The target is the transcription elongation factor GreA/GreB C-terminal domain-containing protein from Pararcticibacter amylolyticus.

Target sequence: MVRETRLILTETDFRLLTEFLMEDLHMPVYNRKKLQWKLKTARIVDKEWLPLNVVTTNSNVLVLNTTKNQTFTVHIVSPEDYDGSSHQILVSDPLAVALLGYSRGEDVECELPSGINRLKVLSVCQLSTGEVLV

Starting minibinder sequence: QIKKLERLLAFLFFLARQQARQVAYDKRENGDASESYERLASYVRIAARVFAELRRARRRRRRRRRRRQ

Modelled complex:
Amino acid sequence: MVRETRLILTETDFRLLTEFLMEDLHMPVYNRKKLQWKLKTARIVDKEWLPLNVVTTNSNVLVLNTTKNQTFTVHIVSPEDYDGSSHQILVSDPLAVALLGYSRGEDVECELPSGINRLKVLSVCQLSTGEVLV
Amino acid sequence: QIKKLERLLAFLFFLARQQARQVAYDKRENGDASESYERLASYVRIAARVFAELRRARRRRRRRRRRRQ
């Protein structure tokens, strides 16, 4: 493959993102086109075959926003698991939509209210069902 | 909600139908449809799970309606 990046989604993440694409009417065109590309091109795998460094739902992700030179952590959760804990974001959040399927070390661009921002995935910690979140 | 599951299921069937055409094309033109078939299988598995959820949601709605009468 001559492409820079091949994204990888679990079947669950593919479904959640597809659902969101179908329901959201207000997504910026930039983000919608990137999401459509992600869903068309990503490899879809069972959870057990997902590489450990891939951003998925129920993971903690350390992100560098290189546009703002800011580092932050997010916990991407499905609506079922959302409880308002610190750093949780829903799959519908523009950051989650942009990050899902990327691996540690990769860069992604996403439109936020402040404009186009470049994000780098610094680390990914995938959490298993029933694992205690810290 | 039930309507969301119905729309999602319909869309997944559409994707699966289009992908099945791609599988047939790849097999005829390239002699190898393994990647395109893998993607079709994923759509089918996801659709099966959505369908199971839809059946459960419809059962729950029927039980709730009987209890309110």

Every structure here is predicted, and every statement about binding is inferred from those structures rather than measured.

Is binding to the target preserved in the Arg17Ala variant?

Preserved and improved, according to the prediction. Position 17 lies in the binder's first helix, and neither arginine nor alanine makes a lasting contact with the target there, so the contacts do not explain the gain. Alanine favors helices and may steady the binder's own fold. This candidate becomes the running best.

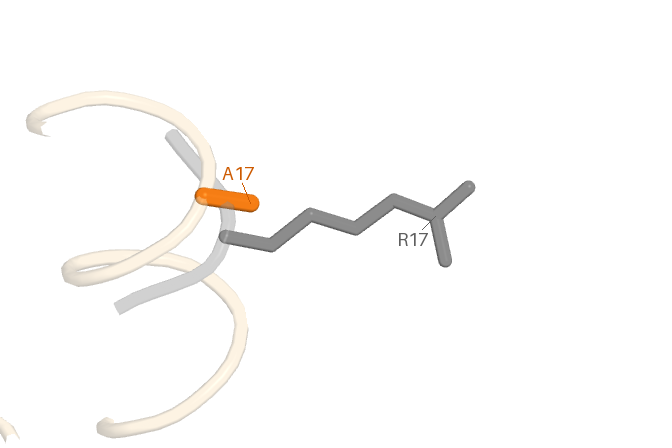
Arg17Ala is shown with the old side chain in gray and the new one in orange; target residues, blue in close-ups, are too distant to appear here. Each close-up shows one of several predicted models, with close polar atoms joined by dashes; the text goes by what most predictions agree on, which may be fewer bonds.

Is the variant with Phe11Met and Arg49Leu worth pursuing for binding?

No, it is predicted to bind worse than the running best. In the binder's first helix, Phe11 rests against target Thr18 and Met22, while methionine reaches only Met22. In the second helix, leucine cannot keep the salt bridge from binder Arg49 to target Glu11. Binder Leu8 picks up target Thr18, apparently without making up the difference. Either edit could be responsible, and neither is kept.

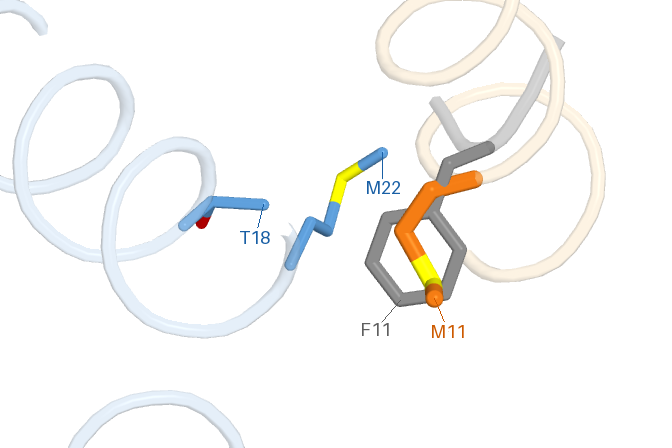
Phe11Met is shown with target Thr18 and Met22.

What is the verdict on Arg7Ile: a help, a hindrance, or neither for binding the target?

A large hindrance in the prediction, so it is dropped. Arg7, in the binder's first helix, only grazes target Met22, whereas isoleucine packs against it. Elsewhere, binder Lys4 gains a salt bridge to target Glu19, and binder Leu8 and Phe11 reach target Thr18 and Leu39, respectively. However, binder Leu8 leaves target Glu19, binder Arg39 loses its hydrogen bond to the backbone of target Leu39, and binder Arg45 loses its salt bridge to target Glu11. Isoleucine branches close to the backbone, and its shape may shift how both helices sit.

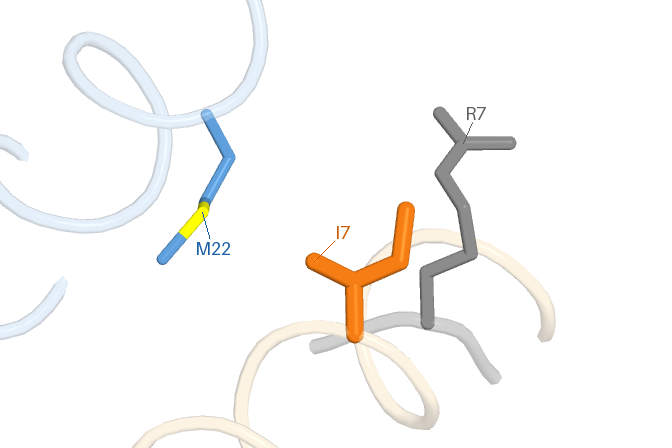
Arg7Ile is shown with target Met22.

Is binding preserved with Ser42Thr and Ile46Phe together?

No, predicted binding is greatly reduced, and both edits are discarded. In the running best's second helix, Ser42 lies against target Ile44, and Ile46 fits among target Glu11, Phe14 and Arg15. The candidate cannot be placed reliably on the target, so its contacts are unknown. A phenyl ring may be too large for the space isoleucine fills, though the threonine could also contribute.

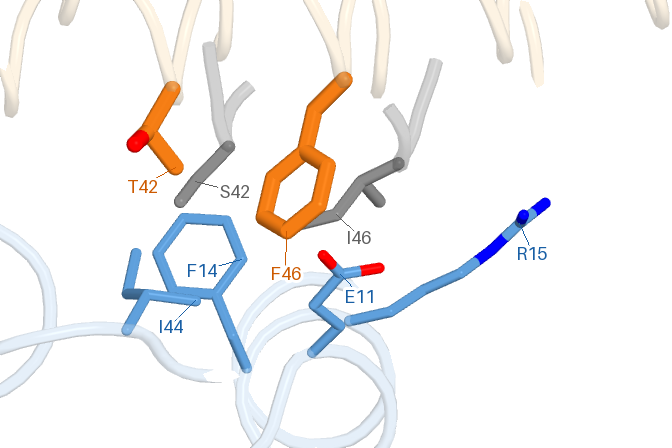
Ile46Phe and Ser42Thr are shown with target Glu11, Phe14, Arg15 and Ile44.

Is the Arg49His variant worth pursuing?

Not for binding, which is predicted to be about unchanged. Histidine gives up the salt bridge between binder Arg49 and target Glu11 and makes no stable contact in its place. That bridge therefore seems dispensable, perhaps because binder Arg45 also pairs with the same glutamate. This casts some suspicion on Phe11Met in the earlier pair, although leucine at 49 need not behave like histidine. The running best keeps Arg49.

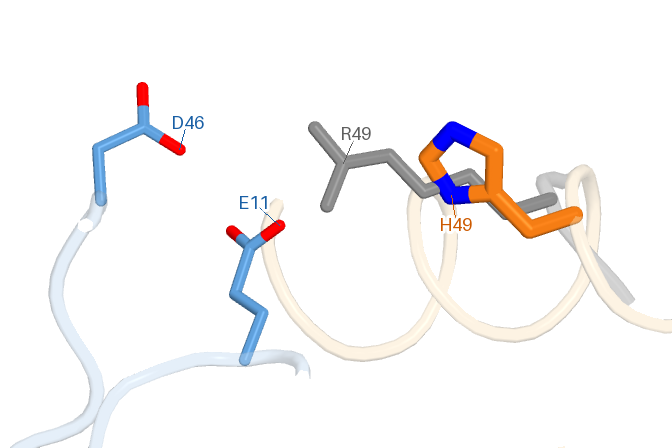
Arg49His is shown with target Glu11 and Asp46.

Would you call Tyr43Gln a help, a hindrance, or neither?

A help to predicted binding. Tyr43, in the binder's second helix, leans on target Phe14 and Ile44. Glutamine keeps only the Phe14 contact, while binder Phe11 in the other helix now reaches target Leu21. A slimmer, more flexible side chain may let the helices settle better against this hydrophobic patch. The running best now carries Arg17Ala and Tyr43Gln.

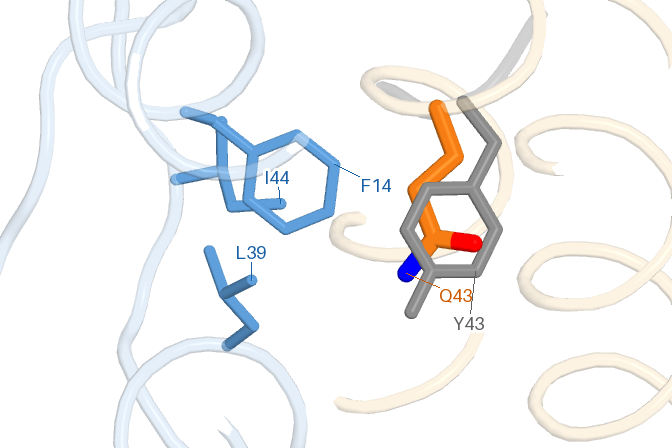
Tyr43Gln is shown with target Phe14, Leu39 and Ile44.

Does the Phe13Lys variant preserve binding?

No, computed binding falls sharply, and the edit is left behind. Phe13, in the binder's first helix, has no persistent contact with the target, yet the lysine variant has no dependable bound arrangement. Direct contacts cannot account for this. One possibility is that the ring supports the binder's own hydrophobic packing, which a charged side chain would disturb.

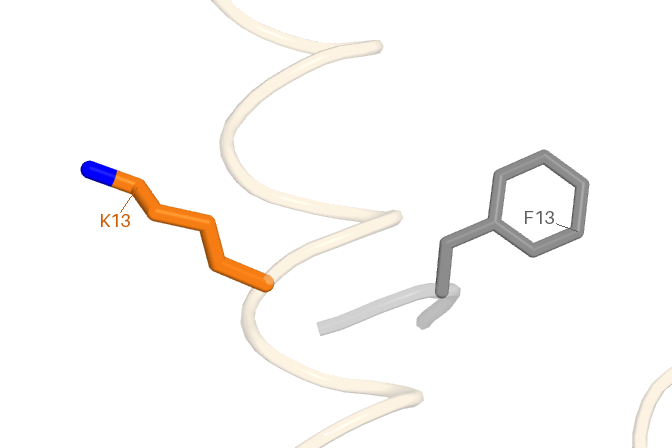
Phe13Lys is laid onto the earlier design's pose, with no target residue near enough to draw.

Is Leu8Ile worth pursuing for binding?

No, it is expected to bind far worse. From the binder's first helix, Leu8 nestles against Arg15, Glu19 and Met22 along a target helix, where even the charged residues offer nonpolar carbon stems. With isoleucine, the prediction finds no trustworthy placement. The two side chains are the same size and similarly hydrophobic, which suggests that shape or helix preference matters here. Leu8 stays.

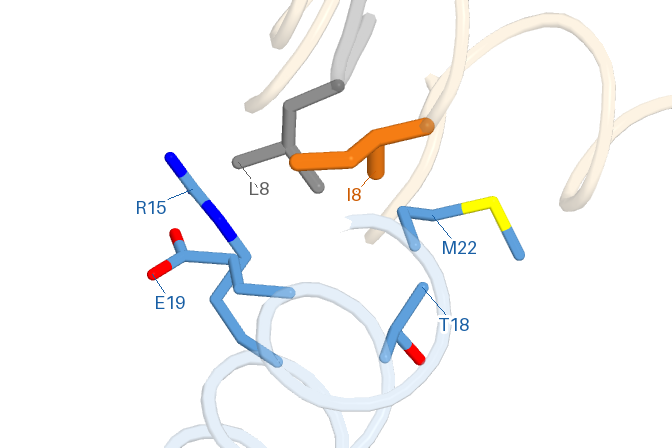
Leu8Ile is shown with target Arg15, Thr18, Glu19 and Met22.

Could you give a verdict on Glu38Pro: help, hindrance, or neither?

A severe hindrance to modelled binding, and it is not adopted. Glu38, in the binder's second helix, forms a salt bridge with target Arg43, while the proline variant's position on the target is uncertain. Proline removes the negative charge and also lacks the backbone hydrogen that a helix uses for hydrogen bonding. The loss could reflect a distorted helix as much as a missing bridge.

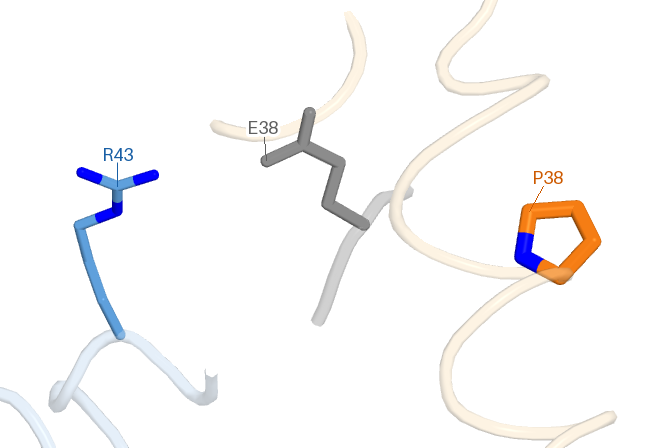
Glu38Pro is laid onto the earlier design's pose beside target Arg43.

Is binding to the target preserved in the Leu8Glu variant?

No, it is predicted to be much weaker. Binder Leu8's packing against target Arg15, Glu19 and Met22 gives way to a complex too uncertain to interpret. Glutamate might in principle pair with the target's arginine, but it would also bring a negative charge near Glu19 and the nonpolar Met22. Taken with Leu8Ile, this points to a site suited to leucine's particular hydrophobic shape, and the running best retains it.

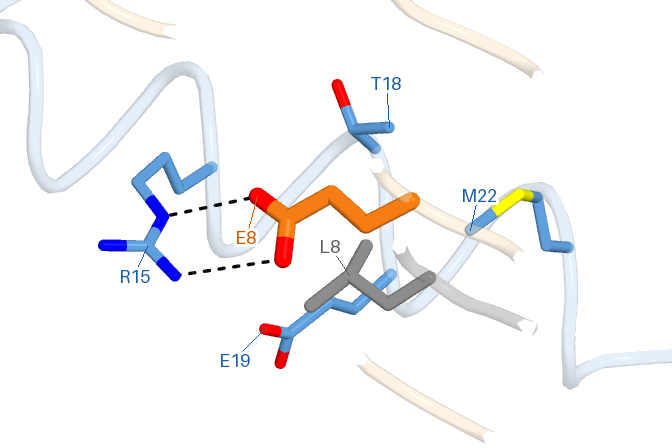
Leu8Glu is shown with target Arg15, Thr18, Glu19 and Met22.

Is a candidate combining Phe11Gln and Leu12Asn worth pursuing?

No, its predicted binding is far worse, so it is set aside. In the binder's first helix, Phe11 covers target Thr18, Leu21 and Met22, and Leu12 just brushes target Phe14 and Thr18. With both replaced by polar amides, no convincing binding mode emerges. Taking the hydrophobic cover off this largely nonpolar patch is a plausible cause, but the effects of the two edits cannot be separated.

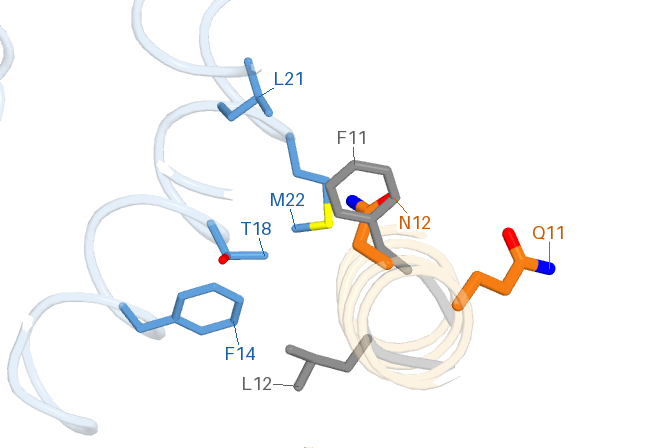
Phe11Gln and Leu12Asn are laid onto the earlier design's pose with target Phe14, Thr18, Leu21 and Met22.

Are Arg39Phe and Gln43Met together a help, a hindrance, or neither?

A major hindrance, by the prediction. In the binder's second helix, Arg39 hydrogen-bonds to the backbone of target Leu39, Lys40 and Ala42 and also rests against that lysine, while binder Gln43 meets target Phe14. The candidate has no reliable placement. Phenylalanine's side chain cannot donate those hydrogen bonds, which offers a likely explanation, though the methionine may share the blame. Neither edit goes forward.

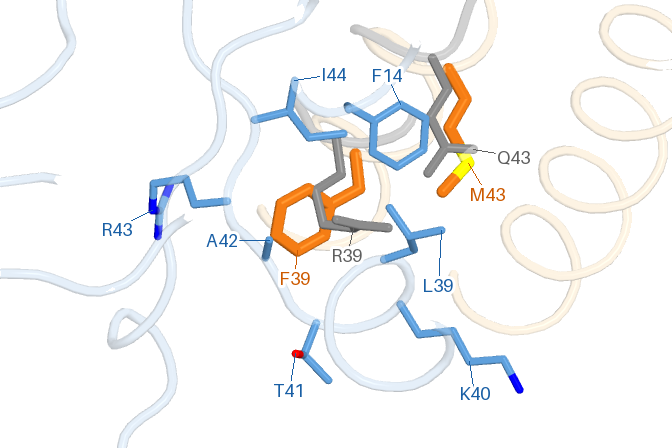
Arg39Phe and Gln43Met are shown with target Phe14 and the stretch from Leu39 to Ile44.

Is binding preserved with Arg49Tyr?

No, it drops steeply in the prediction. Binder position 49 trades its salt bridge with target Glu11 for packing against target Arg15. That arginine loses both its contact with binder Leu8 and its salt bridge with binder Glu53, although Leu8 gains target Thr18. Since histidine gives up the Glu11 bridge at little cost, the likelier problem is the larger tyrosine ring disturbing the contacts around target Arg15. The running best is unchanged.

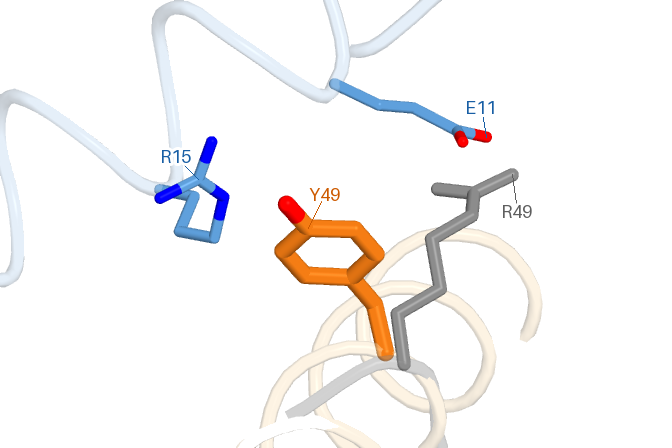
Arg49Tyr is shown with target Glu11 and Arg15.

Does the Val50Ala variant merit pursuing for binding?

No, it is modelled as binding far worse. Val50, in the binder's second helix, presses against target Arg15, and with alanine the binder's position can no longer be predicted with confidence. Although alanine generally suits a helix better, its methyl group may be too short to support the target's arginine or fill the surrounding space. Val50 is retained.

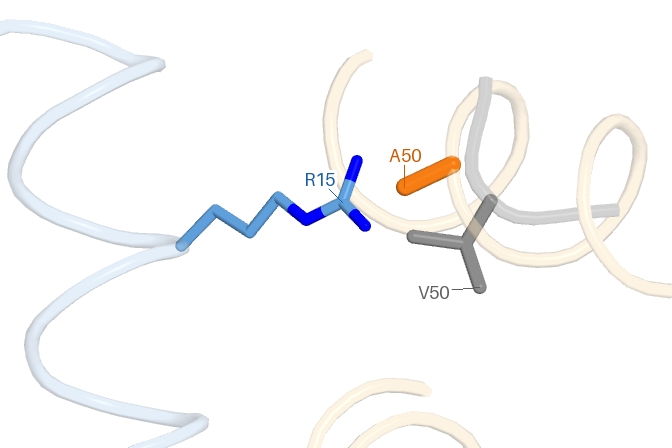
Val50Ala is laid onto the earlier design's pose beside target Arg15.

How does Ser42Met come out: a help, a hindrance, or neither?

Neither, really, as predicted binding is about the same. Binder Ser42 touches target Ile44 and hydrogen-bonds to its backbone. Methionine loses that bond but spreads across target Glu11, Ile44 and Val45, and binder Arg45 gains a salt bridge with target Asp46. The gains may simply offset the lost bond and the cost of ordering a flexible side chain. The edit is not carried forward.

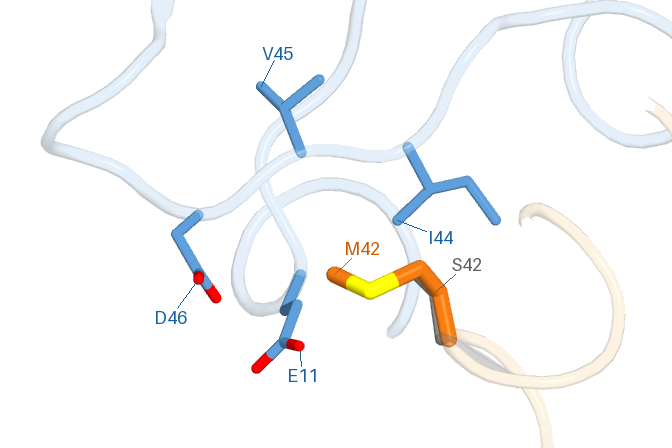
Ser42Met is shown with target Glu11, Ile44, Val45 and Asp46.

Is binding preserved when Arg7Met is combined with Ser42Ala?

Yes, and it is predicted to improve. In the running best, binder Arg7 by now lies against target Met22, and methionine keeps that contact with an uncharged chain that, unlike isoleucine, is unbranched. Alanine at binder position 42 gives up serine's hydrogen bond to target Ile44 but still packs there and also meets target Glu11. Binder Arg39 now reaches target Ile44 too.

A better nonpolar match at 7 and a stronger helix former at 42 are both plausible benefits, but neither edit is tested alone. Both join Arg17Ala and Tyr43Gln in the running best.

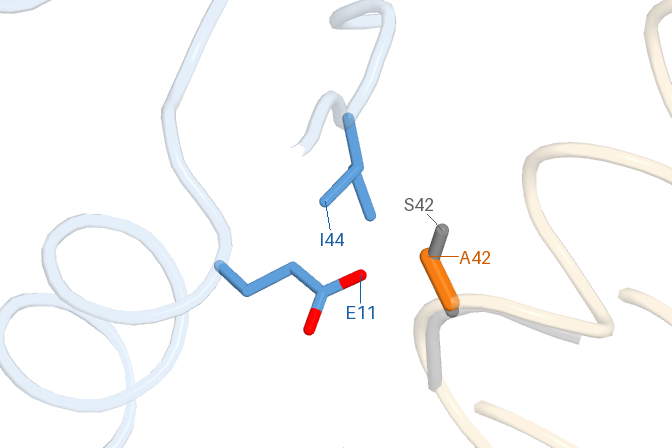
Ser42Ala is shown with target Glu11 and Ile44.

Is the variant with Ser34Arg and Ala52Val worth pursuing?

Not for binding, where the prediction is roughly level with the running best. Both positions belong to the binder's second helix, and neither engages the target consistently before or after the edits. Binder Ala42 loses its contact with target Glu11 at no evident cost. These positions seem to tolerate the pair, but it is not taken up.

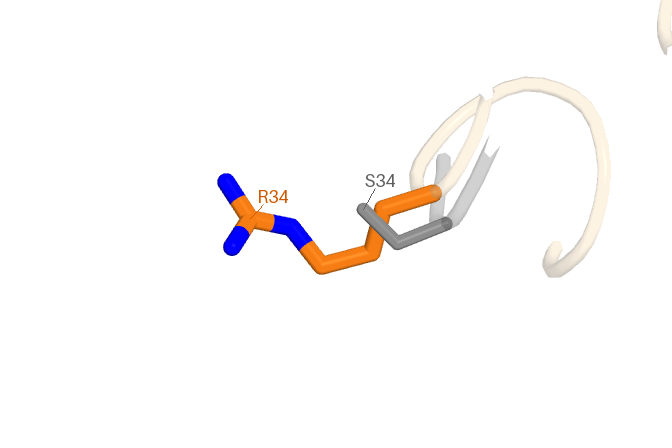
Ser34Arg is shown with no target residue near enough to draw.

What is the verdict on Leu12Phe with Asn30Val: a help, a hindrance, or neither?

A large hindrance to predicted binding, so both are dropped. In the binder's first helix, Leu12 lightly touches target Phe14 and Thr18, while Asn30 has no regular target partner. The candidate yields no credible bound structure. A bulkier ring at 12 might crowd the interface, or valine at 30 might upset the local backbone, but the contacts do not settle the matter.

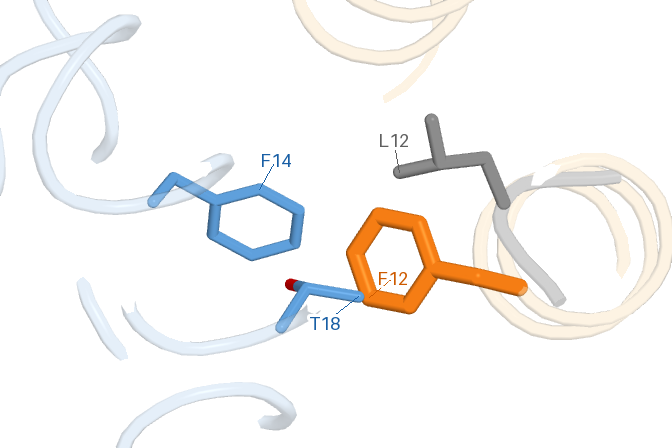
Leu12Phe is laid onto the earlier design's pose with target Phe14 and Thr18.

Is binding to the target preserved in the Arg49Ser variant?

Yes, it is essentially preserved in the prediction. Serine at binder position 49 loses the salt bridge to target Glu11 and only skims target Arg15, and binder Ala42 also slips away from Glu11. As with histidine, the bridge appears expendable so long as the other contacts of target Arg15 survive. With no clear gain, the running best keeps Arg49.

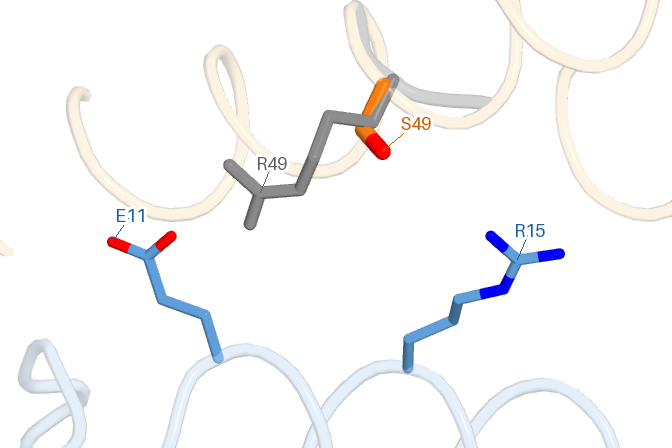
Arg49Ser is shown with target Glu11 and Arg15.

Which design comes out best overall?

It is the one carrying Arg7Met, Arg17Ala, Ser42Ala and Tyr43Gln. It is predicted to bind far better than the starting design, and its interface is modelled with confidence.

Final sequence: QIKKLEMLLAFLFFLAAQQARQVAYDKRENGDASESYERLAAQVRIAARVFAELRRARRRRRRRRRRRQ

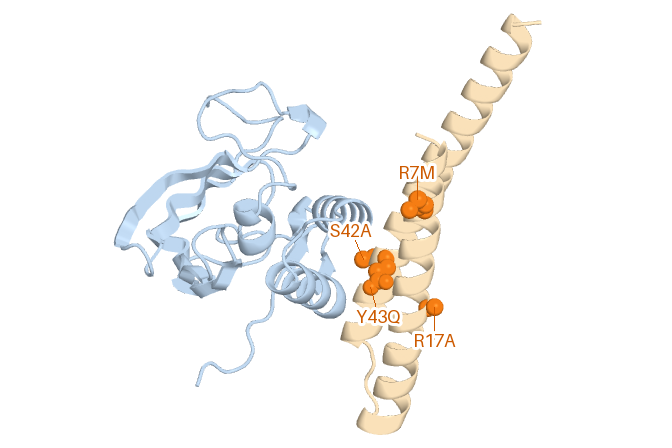
The final complex is shown with the target in pale blue, the binder in pale orange and the side chains that differ from the start as orange spheres.

What does this target want from a binder?

On the binder's first helix, the predictions favor hydrophobic side chains of particular shapes. Binder Leu8 fits among target Arg15, Thr18, Glu19 and Met22, binder Phe11 covers target Thr18 and Leu21, and binder Leu15 meets target Phe14. At binder position 7, a flexible side chain such as methionine appears to suit target Met22.

On the second helix, they favor keeping binder Arg39 to hydrogen-bond to the backbone of target Leu39, Lys40 and Ala42. Medium-sized aliphatic residues supply the packing, with binder Ile46 against target Glu11, Phe14 and Arg15, and binder Val50 against that same arginine. Glutamine is preferred to tyrosine at binder position 43, while position 42 accepts serine, methionine or the best design's alanine. Complementary charges surround this core, as binder Lys4, Glu35, Arg45 and Glu53 pair with target Glu23, Arg6, Glu11 and Arg15, respectively, though none of these binder positions is edited to test its worth. The bridge from binder Arg49 appears optional.

The predictions argue against isoleucine at binder position 7 or 8, glutamate at 8, proline at 38, tyrosine at 49 and alanine at 50. With less certainty, because the edits come in pairs, they also disfavor polar residues at 11 and 12 and phenylalanine at 12, 39 or 46. Away from the target, they favor alanine over arginine at 17 and phenylalanine over lysine at 13, which suggests that the binder's own fold needs care alongside its contacts.